Client: The target is a bacterial protein with a polymerase-beta-type nucleotidyltransferase domain, and the sequence may be one domain of it. The binder is a nanobody of 123 residues. Both are numbered sequentially along the chain shown.
Target sequence: MTSTIPTQAPQRFGLPEAAIGAIQLVMAAHPEVERAILYGSRAIGRQRPASDIDLTLIGAAITPGTMARIEAELDDLLLPWMIDLSRLADLSHPPLREHIERVGVVLYGREPSPAGTP
Starting binder sequence: QVQLQESGGGLVQAGDSLRLSCAASGRTISDYVMGWFRQAPGKEREFVAASHEITIYADSVKGRFTISRNNAKNTVYLQMNSLKPEDTAVYYCVAVLIPDPLDPRGLYPKLYWGQGTQVTVSS

Here is the predicted structure of the unmutated complex.
Amino acid sequence: MTSTIPTQAPQRFGLPEAAIGAIQLVMAAHPEVERAILYGSRAIGRQRPASDIDLTLIGAAITPGTMARIEAELDDLLLPWMIDLSRLADLSHPPLREHIERVGVVLYGREPSPAGTP
Amino acid sequence: QVQLQESGGGLVQAGDSLRLSCAASGRTISDYVMGWFRQAPGKEREFVAASHEITIYADSVKGRFTISRNNAKNTVYLQMNSLKPEDTAVYYCVAVLIPDPLDPRGLYPKLYWGQGTQVTVSS
């Protein structure tokens, strides 16, 4: 039993809070990530139970290696949903970028720290 | 809010085991995703493990480290087995309160960090 998400737990975007927190901790391990933006059906409240989790990352220092490590770590969460991960800077399709700008929800953001916390 | 204090660090030899504790006060840990990070000299903090209803481990520690919690003692543990010199670092406990998206103040997740405990593994 690698991952069990209670159906009665409080939910945000159709996701249990435990799943959201696990995603946030993965992002926190990578100081290159400045923000993670949720978009798509879950951001606008039109998701189905099996809808993908559409995430795009913001951070000037994010490399392809960073993306690969984050993707592997998200896969290791063993969540029952597919996570569609991208870097915002790599998305060139104007309607998609406009959608993200209009409806995107900050799921994770680094706050400045006074003492060197990444 | 929640305050975290790590303990149990020290100097050990390669192959030894060590158990870190993270005592929480101010809030109960049952409502948080709890985790461990570490920072070796001259490096950025790196993820080690996280726990709530699921557990997640960094690849470098998977199979050797186990995160656990005791809600009655409001404490999170990191059992570290088969320690290597590469595990030398300051280990930090971390807690994440998932924000309510209907509350404007909760648009960004808030991370709470402990003070850190030093683990040194000699060869």
């Amino acid at each position: 039993m690698t991952s069990t998400i209670p159906t009665q737990a409080p939910q945000r975007f159709g996701l249990p809070e435990a799943a959201i927190g696990a995603i946030q901790l993965v992002m926190a391990a990578h100081p290159e990530v400045e923000r993670a933006i949720l978009y798509g059906s879950r951001a606008i409240g039109r998701q189905r139970p099996a809808s993908d989790i559409d995430l795009t990352l913001i951070g000037a220092a994010i490399t392809p290696g960073t993306m690969a490590r984050i993707e592997a770590e998200l896969d290791d969460l063993l969540l029952p949903w597919m996570i569609d991960l991208s870097r915002l800077a790599d998305l060139s399709h104007p309607p998609l970028r406009e959608h993200i700008e209009r409806v995107g929800v900050v799921l994770y953001g680094r706050e400045p720290s006074p003492a060197g916390t990444p | 809010q929640v305050q975290l204090q790590e303990s149990g660090g020290g100097l050990v030899q390669a192959g030894d085991s060590l158990r870190l504790s993270c005592a929480a006060s101010g809030r109960t840990i049952s409502d948080y995703v709890m985790g461990w990070f570490r920072q070796a000299p001259g490096k950025e903090r790196e993820f080690v493990a996280a726990s709530h209803e699921i557990t997640i481990y960094a690849d470098s520690v998977k199979g050797r480290f186990t995160i656990s919690r005791n809600n009655a003692k409001n404490t999170v543990y990191l059992q570290m087995n088969s320690l290597k010199p590469e595990d030398t670092a300051v280990y930090y406990c971390v807690a994440v309160l998932i924000p309510d998206p209907l509350d404007p103040r909760g648009l960004y997740p808030k991370l709470y960090w402990g003070q850190g405990t030093q683990v040194t593994v000699s060869s």
What does the site look like?

Consultant: Much of it is helical. One stretch, from Glu17 to Ala29, is rich in small and greasy residues such as Ala18, Ala22 and Leu25. Near it lie a second helical stretch with charged residues (Arg69, Glu73, Asp76), a strand from Val106 to Gly109, and loops that include Arg12, Pro16 and Leu79. The structures and the changes in binding discussed here are all computed; none has been measured. The starting complex has no trustworthy predicted arrangement, so its contacts can't be described.

Client: Then start with Leu111, in the binder's CDR3, whose contacts are unknown for that reason. Say we engineered p.Leu111Ile into the binder. Gain, loss, or no real change in binding?

Consultant: Gain, and a large one by prediction. This variant becomes the best design so far, so Ile111 is carried forward. Ile111 now rests against the target's Leu25. Both residues are greasy, and the new side chain differs only in shape, so a better fit is the likely reason.

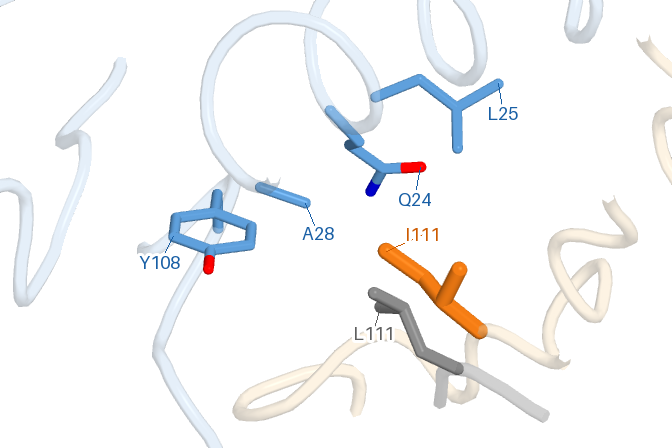
Close-up of p.Leu111Ile, with the old side chain in gray, the new one in orange and the target's Gln24, Leu25, Ala28 and Tyr108 in blue. In every panel, a dashed line is a polar contact in that particular model; only those that persist from model to model count as bonds in the text.

Client: Pro104, also in CDR3, makes no lasting contact with the target. Answer with up, down, or flat: how does the p.Pro104Trp variant affect binding?

Consultant: Flat, according to the model, so the best design so far keeps Pro104. Trp104 does reach the target's Arg12 and Phe13, and the binder's Phe47, Glu53 and Ile56 pick up contacts with Leu25, Ala18 and Ala22. The contacts don't explain why none of this helps.

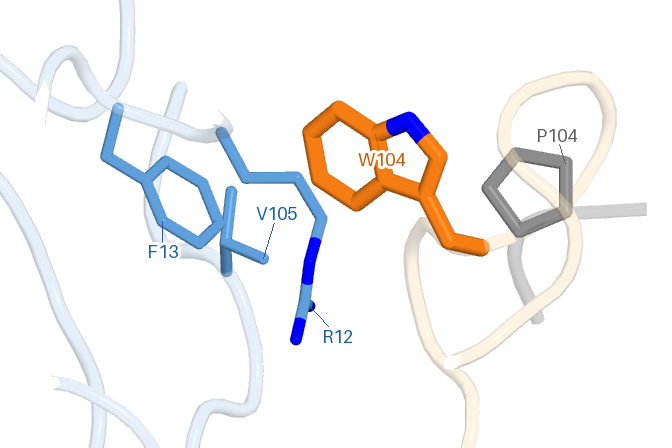
Close-up of p.Pro104Trp with the target's Arg12, Phe13 and Val105.

Client: Pro99 in CDR3 sits against the target's Arg12. Indicate whether p.Pro99Asp raises, lowers, or preserves binding to the target.

Consultant: Lowers it, by a plain margin in the prediction, and Pro99 stays. Asp99 ends up near the target's Glu17. Both are negatively charged, so repulsion probably contributes.

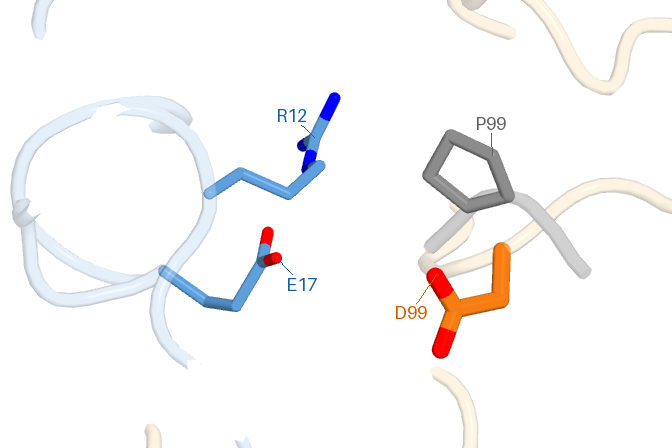
Close-up of p.Pro99Asp with the target's Arg12 and Glu17.

Client: Tyr108 in CDR3 lies against the target's Gly109 and Glu111. True or false: p.Tyr108Leu would boost the binder's affinity for the target.

Consultant: False; predicted affinity stays level, and Tyr108 is kept. Leu108 holds on to Gly109 but loses Glu111, while the binder's Ile54 gains a contact with Ala18. Those two changes may roughly offset each other.

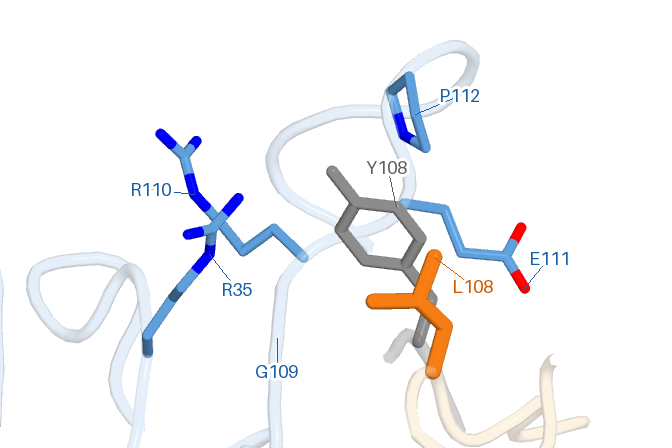
Close-up of p.Tyr108Leu with the target's Arg35, Gly109, Arg110, Glu111 and Pro112.

Client: On to CDR2. Ile56 nestles among the target's Ala18, Ala19, Leu77 and Leu79. Say we engineered p.Ile56Thr into the binder. Gain, loss, or no real change?

Consultant: Loss, and a large one as modelled, so Ile56 remains. The variant has no dependable predicted arrangement, so Thr56 can't be assigned contacts. Threonine is smaller and more polar, which probably suits these greasy surroundings poorly.

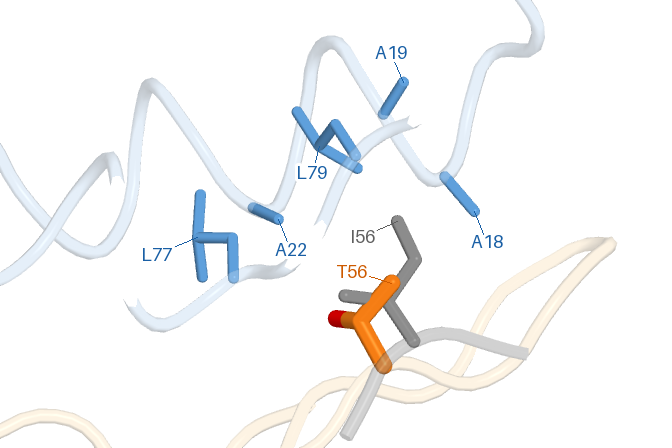
Close-up of p.Ile56Thr with the target's Ala18, Ala19, Ala22, Leu77 and Leu79.

Client: Next, a pair. Val33 in CDR1 touches the target's Glu17, Ala18 and Gly21, while Gly106 in CDR3 only grazes the target's Val106. Up, down, or flat: how does the p.Val33Phe/p.Gly106Val variant affect binding?

Consultant: Down, with a large predicted loss; neither replacement is kept. The model no longer places the binder reliably. Both new side chains are bigger, so crowding is possible, but nothing here shows which one does the damage.

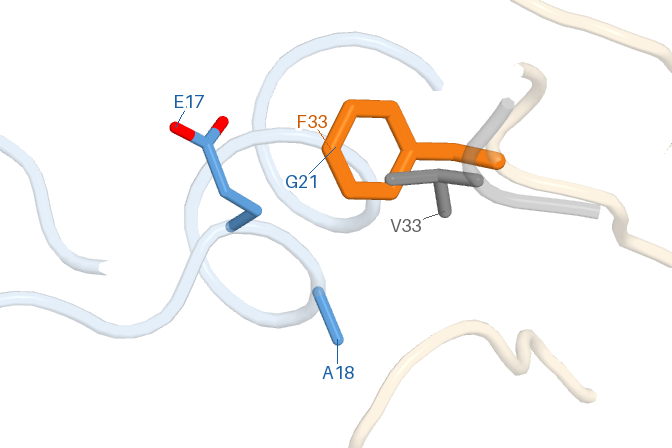
Close-up of p.Val33Phe, from the paired variant, with the target's Glu17, Ala18 and Gly21.

Client: Another pair, both in CDR3: Pro99, against the target's Arg12, and Lys110, which forms a salt bridge with the target's Glu111. Does p.Pro99Ile/p.Lys110Trp raise, lower, or preserve binding?

Consultant: Lowers it, plainly, in the prediction, so Pro99 and Lys110 both stay. Ile99 keeps only a faint contact with Arg12, although the binder's Pro101 now meets that residue. Trp110 leans on the target's Pro112 instead. Tryptophan has no charge to pair with Glu111, which may matter, but the two replacements can't be separated.

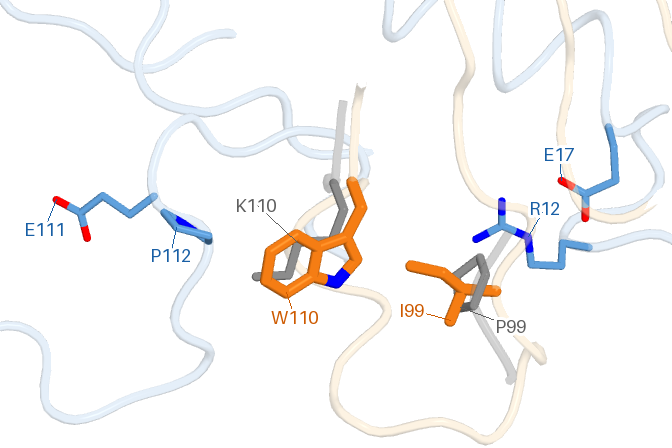
Close-up of p.Pro99Ile/p.Lys110Trp with the target's Arg12, Glu17, Glu111 and Pro112.

Client: Glu53 in CDR2 lies against the target's Pro16 and Glu17, and its side chain hydrogen-bonds to the backbone of Glu17. True or false: p.Glu53Tyr would boost the binder's affinity for the target.

Consultant: False; affinity is predicted to fall a long way, and Glu53 is retained. No reliable arrangement emerges for Tyr53. Its bulky ring is probably a poor substitute for the smaller acidic side chain.

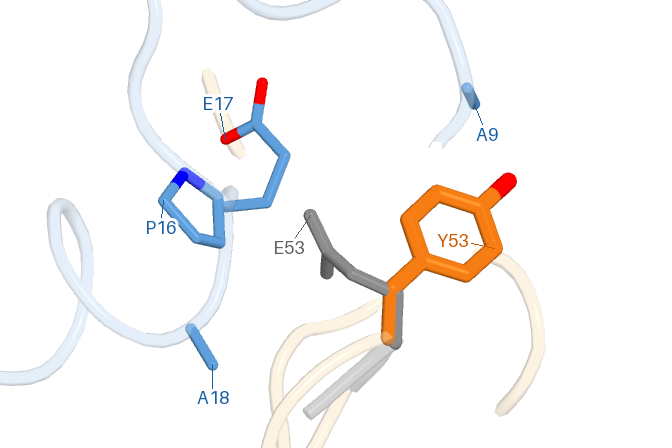
Close-up of p.Glu53Tyr, laid onto the earlier design's pose, with the target's Ala9, Pro16, Glu17 and Ala18.

Client: Its neighbour Ile54 rests on the target's Pro16. Say we engineered p.Ile54Tyr into the binder. Gain, loss, or no real change in binding?

Consultant: Loss, again large by prediction, and Ile54 stays. The modelled placement can't be trusted, so Tyr54 has no contacts to report. Tyrosine is larger and more polar than isoleucine, and its size may be the problem.

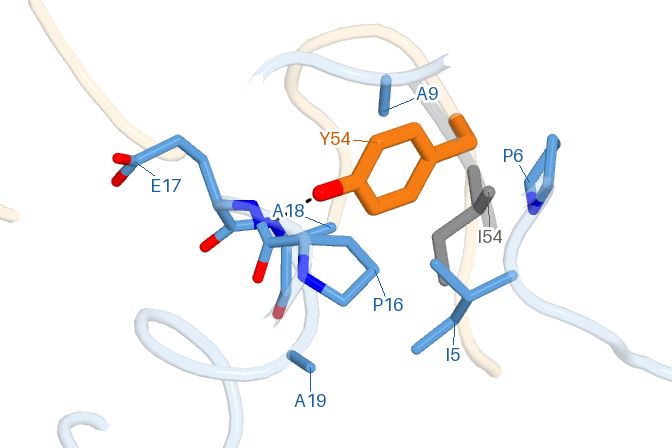
Close-up of p.Ile54Tyr with the target's Ile5, Pro6, Ala9, Pro16, Glu17, Ala18 and Ala19.

Client: Back in CDR3, Pro109 sits against the target's Gln24 and Tyr108. Up, down, or flat for the p.Pro109Gln variant?

Consultant: Down, with a large expected loss, so Pro109 is kept. Gln109 still touches Gln24 and adds a hydrogen bond to it, but contact with the target's Tyr108 goes. So do the binder's Glu53 contacts with Glu17, including the hydrogen bond. Those losses probably outweigh the new bond.

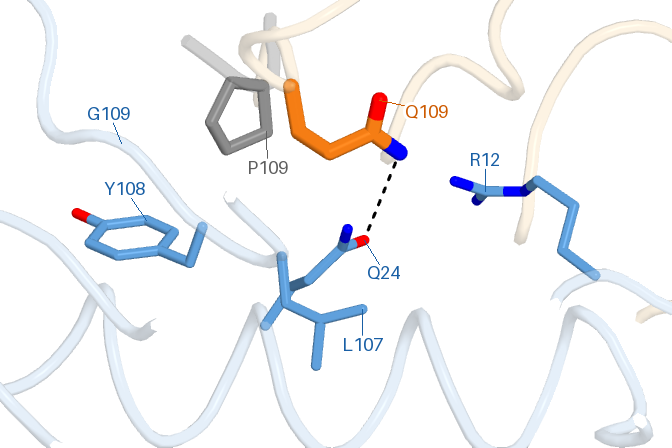
Close-up of p.Pro109Gln with the target's Arg12, Gln24, Leu107, Tyr108 and Gly109.

Client: Ile98 in CDR3 lies against the target's Glu17. Indicate whether p.Ile98Tyr raises, lowers, or preserves binding to the target.

Consultant: Lowers it, heavily in the prediction; Ile98 stays. Tyr98 leaves Glu17 for the target's Arg12. Elsewhere, the binder's Glu53 and Ile56 gain contacts with Ala18 and Ala22. A larger, more polar ring may not suit this spot, though the contacts don't explain so big a loss.

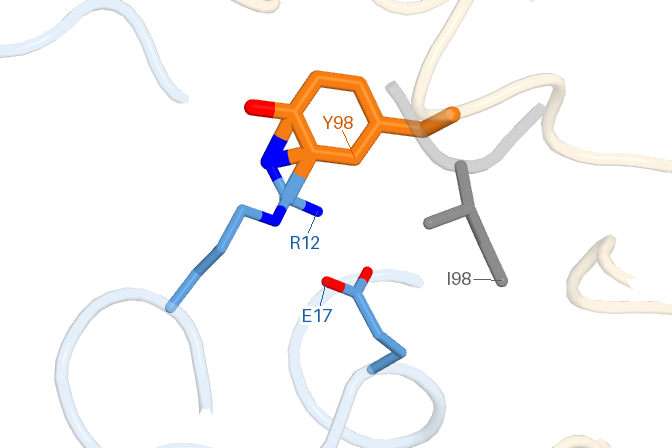
Close-up of p.Ile98Tyr with the target's Arg12 and Glu17.

Client: A pair again. Thr28 in CDR1 has no lasting contact, while His52 in CDR2 touches the target's Glu17 and Ala18. True or false: p.Thr28Ser/p.His52Tyr would boost the binder's affinity.

Consultant: True, affinity is predicted to go up by a plain margin. This variant becomes the best design so far, carrying Ser28 and Tyr52 forward with Ile111. Tyr52 touches the same two residues as His52, and Ser28 still has no lasting contact. The binder's Glu53 now hydrogen-bonds to the backbone of Ala18, and Ile54 reaches Ala18 too. Those additions may help, but neither replacement can be credited alone.

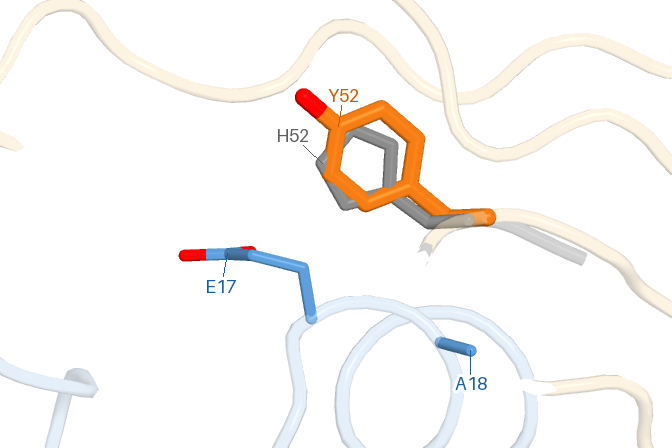
Close-up of p.His52Tyr, from the paired variant, with the target's Glu17 and Ala18.

Client: Tyr108 now touches the target's Gly109, Arg110 and Glu111. Say we engineered p.Tyr108Trp into the binder. Gain, loss, or no real change?

Consultant: Loss, a large one in the model, and Tyr108 remains. Trp108 can't be placed with any certainty. Since smaller leucine was tolerated here, tryptophan's extra bulk is the likelier trouble.

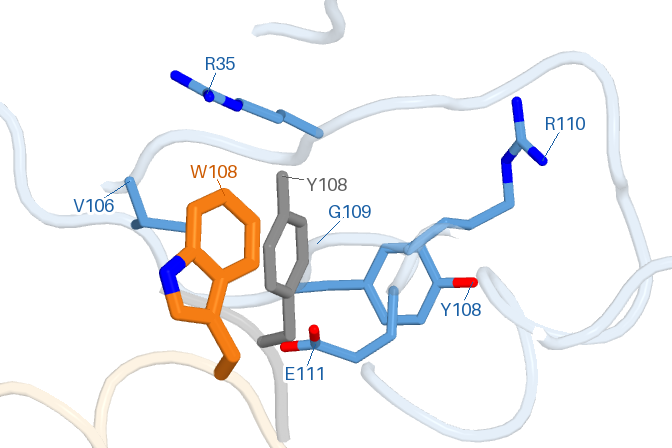
Close-up of p.Tyr108Trp with the target's Arg35, Val106, Tyr108, Gly109, Arg110 and Glu111.

Client: Two in CDR2: Ile56, among the target's Ala18, Ala19, Ala22, Leu77 and Leu79, and Ala58, which just brushes Asp76. How does the p.Ile56Asp/p.Ala58Leu variant affect binding: up, down, or flat?

Consultant: Down, and far down by prediction; both original residues stay. The arrangement is no longer dependable. A charged aspartate among greasy residues is a likely cause, in line with the loss from threonine at 56, but the share due to Leu58 is unknown.

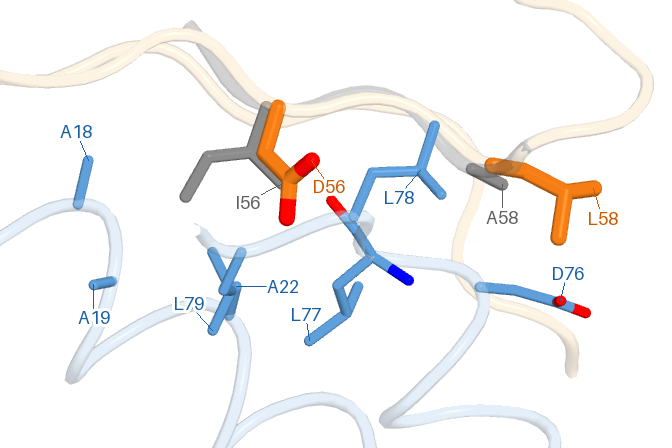
Close-up of p.Ile56Asp/p.Ala58Leu, laid onto the earlier design's pose, with the target's Ala18, Ala19, Ala22, Asp76, Leu77, Leu78 and Leu79.

Client: Two in CDR3: Val96 touches the target's Leu25, and Leu107 touches Val106 while its backbone hydrogen-bonds to the backbone of Gly109. Does p.Val96Gly/p.Leu107Ile raise, lower, or preserve binding?

Consultant: Lowers it, with a large modelled loss, so Val96 and Leu107 are kept. Neither new residue has a reliable position. Glycine has no side chain to offer Leu25, which may hurt, but the effects of the two replacements remain tangled.

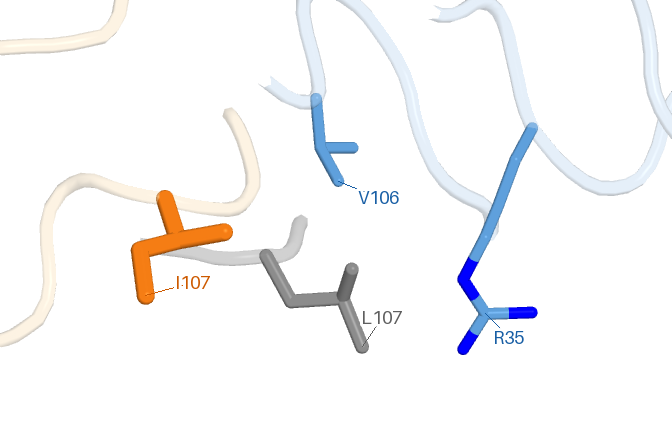
Close-up of p.Leu107Ile, from the paired variant, with the target's Arg35 and Val106.

Client: Arg105 in CDR3 has no lasting contact. True or false: p.Arg105Tyr would boost the binder's affinity for the target.

Consultant: False; affinity is expected to stay level, and Arg105 is kept. Tyr105 settles against the target's Phe13, ring near ring, but that contact apparently adds little.

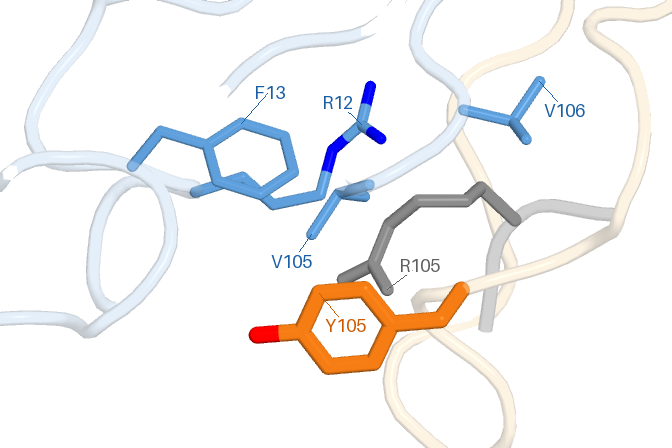
Close-up of p.Arg105Tyr with the target's Arg12, Phe13, Val105 and Val106.

Client: Ile98 still lies against the target's Glu17. Say we engineered p.Ile98His into the binder. Gain, loss, or no real change in binding?

Consultant: Loss, plain rather than large, as predicted; Ile98 stays. His98 keeps touching Glu17 and even hydrogen-bonds to it, so the contacts don't explain the drop. Like tyrosine, histidine is a more polar ring than this position may favor.

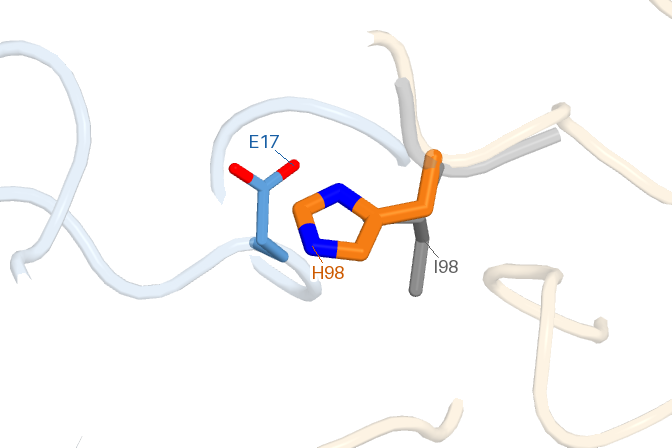
Close-up of p.Ile98His with the target's Glu17.

Client: Ala58 in CDR2 still just brushes the target's Asp76. How does the p.Ala58Arg variant affect binding: up, down, or flat?

Consultant: Up, by a plain predicted margin, making this the best design so far, with Arg58 added. Arg58 forms a salt bridge with Asp76. Pairing opposite charges is the likely reason.

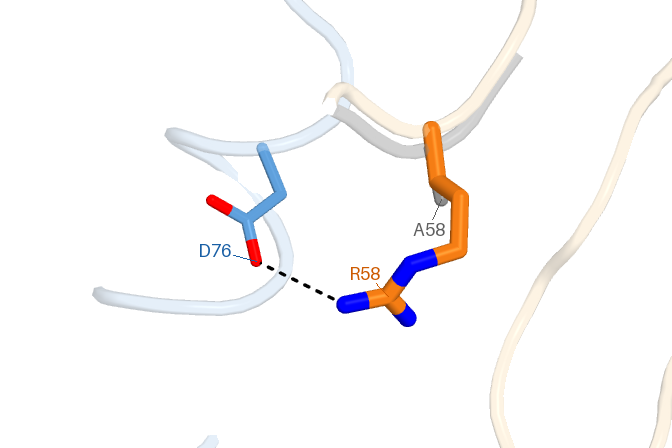
Close-up of p.Ala58Arg with the target's Asp76.

Client: Which design comes out on top overall?

Consultant: The p.Ala58Arg variant, which also carries Ser28, Tyr52 and Ile111. It is predicted to bind far better than the starting design, and its modelled interface is confident.
Final binder sequence: QVQLQESGGGLVQAGDSLRLSCAASGRSISDYVMGWFRQAPGKEREFVAASYEITIYRDSVKGRFTISRNNAKNTVYLQMNSLKPEDTAVYYCVAVLIPDPLDPRGLYPKIYWGQGTQVTVSS

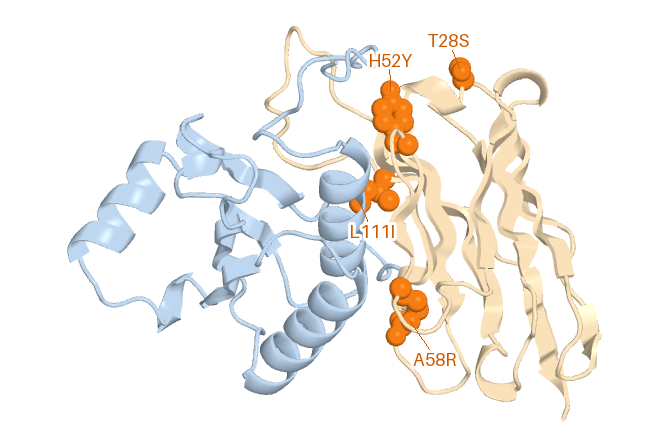
The whole final complex, with the target in pale blue, the binder in pale orange and the side chains that differ from the start as orange spheres.

Client: So what does this target want from a binder?

Consultant: The predictions favor a greasy core. Ile56 sits among Ala18, Ala19, Ala22, Leu77 and Leu79, and polar threonine fails there. Val94, Val96 and Ile111 gather at Leu25, joined by the framework's Phe37 and Phe47, though neither phenylalanine was varied.

Around that core, the predictions favor side chains matched to their neighbours. At 58, arginine answers the target's Asp76. At 53, glutamate reaches the backbone of Glu17 and Ala18, and tyrosine does not replace it. Ile54 suits Pro16 and Ala18 better than tyrosine does. Tyr52 fits beside Glu17 and Ala18, though its benefit was never separated from that of Ser28.

In CDR3, the predictions favor isoleucine at 98 over tyrosine or histidine, and proline at 99 and 109. Position 108 accepts tyrosine or leucine but not tryptophan. Positions 104 and 105 look permissive: large aromatic residues there find contacts without a predicted gain.

What to avoid, then, is polarity at 56, extra bulk at 53, 54 or 108, and a negative charge at 99, near Glu17. Phenylalanine at 33, valine at 106, glycine at 96, isoleucine at 107 and tryptophan at 110 are doubtful too, but each was tried only alongside another replacement, so those warnings are weaker.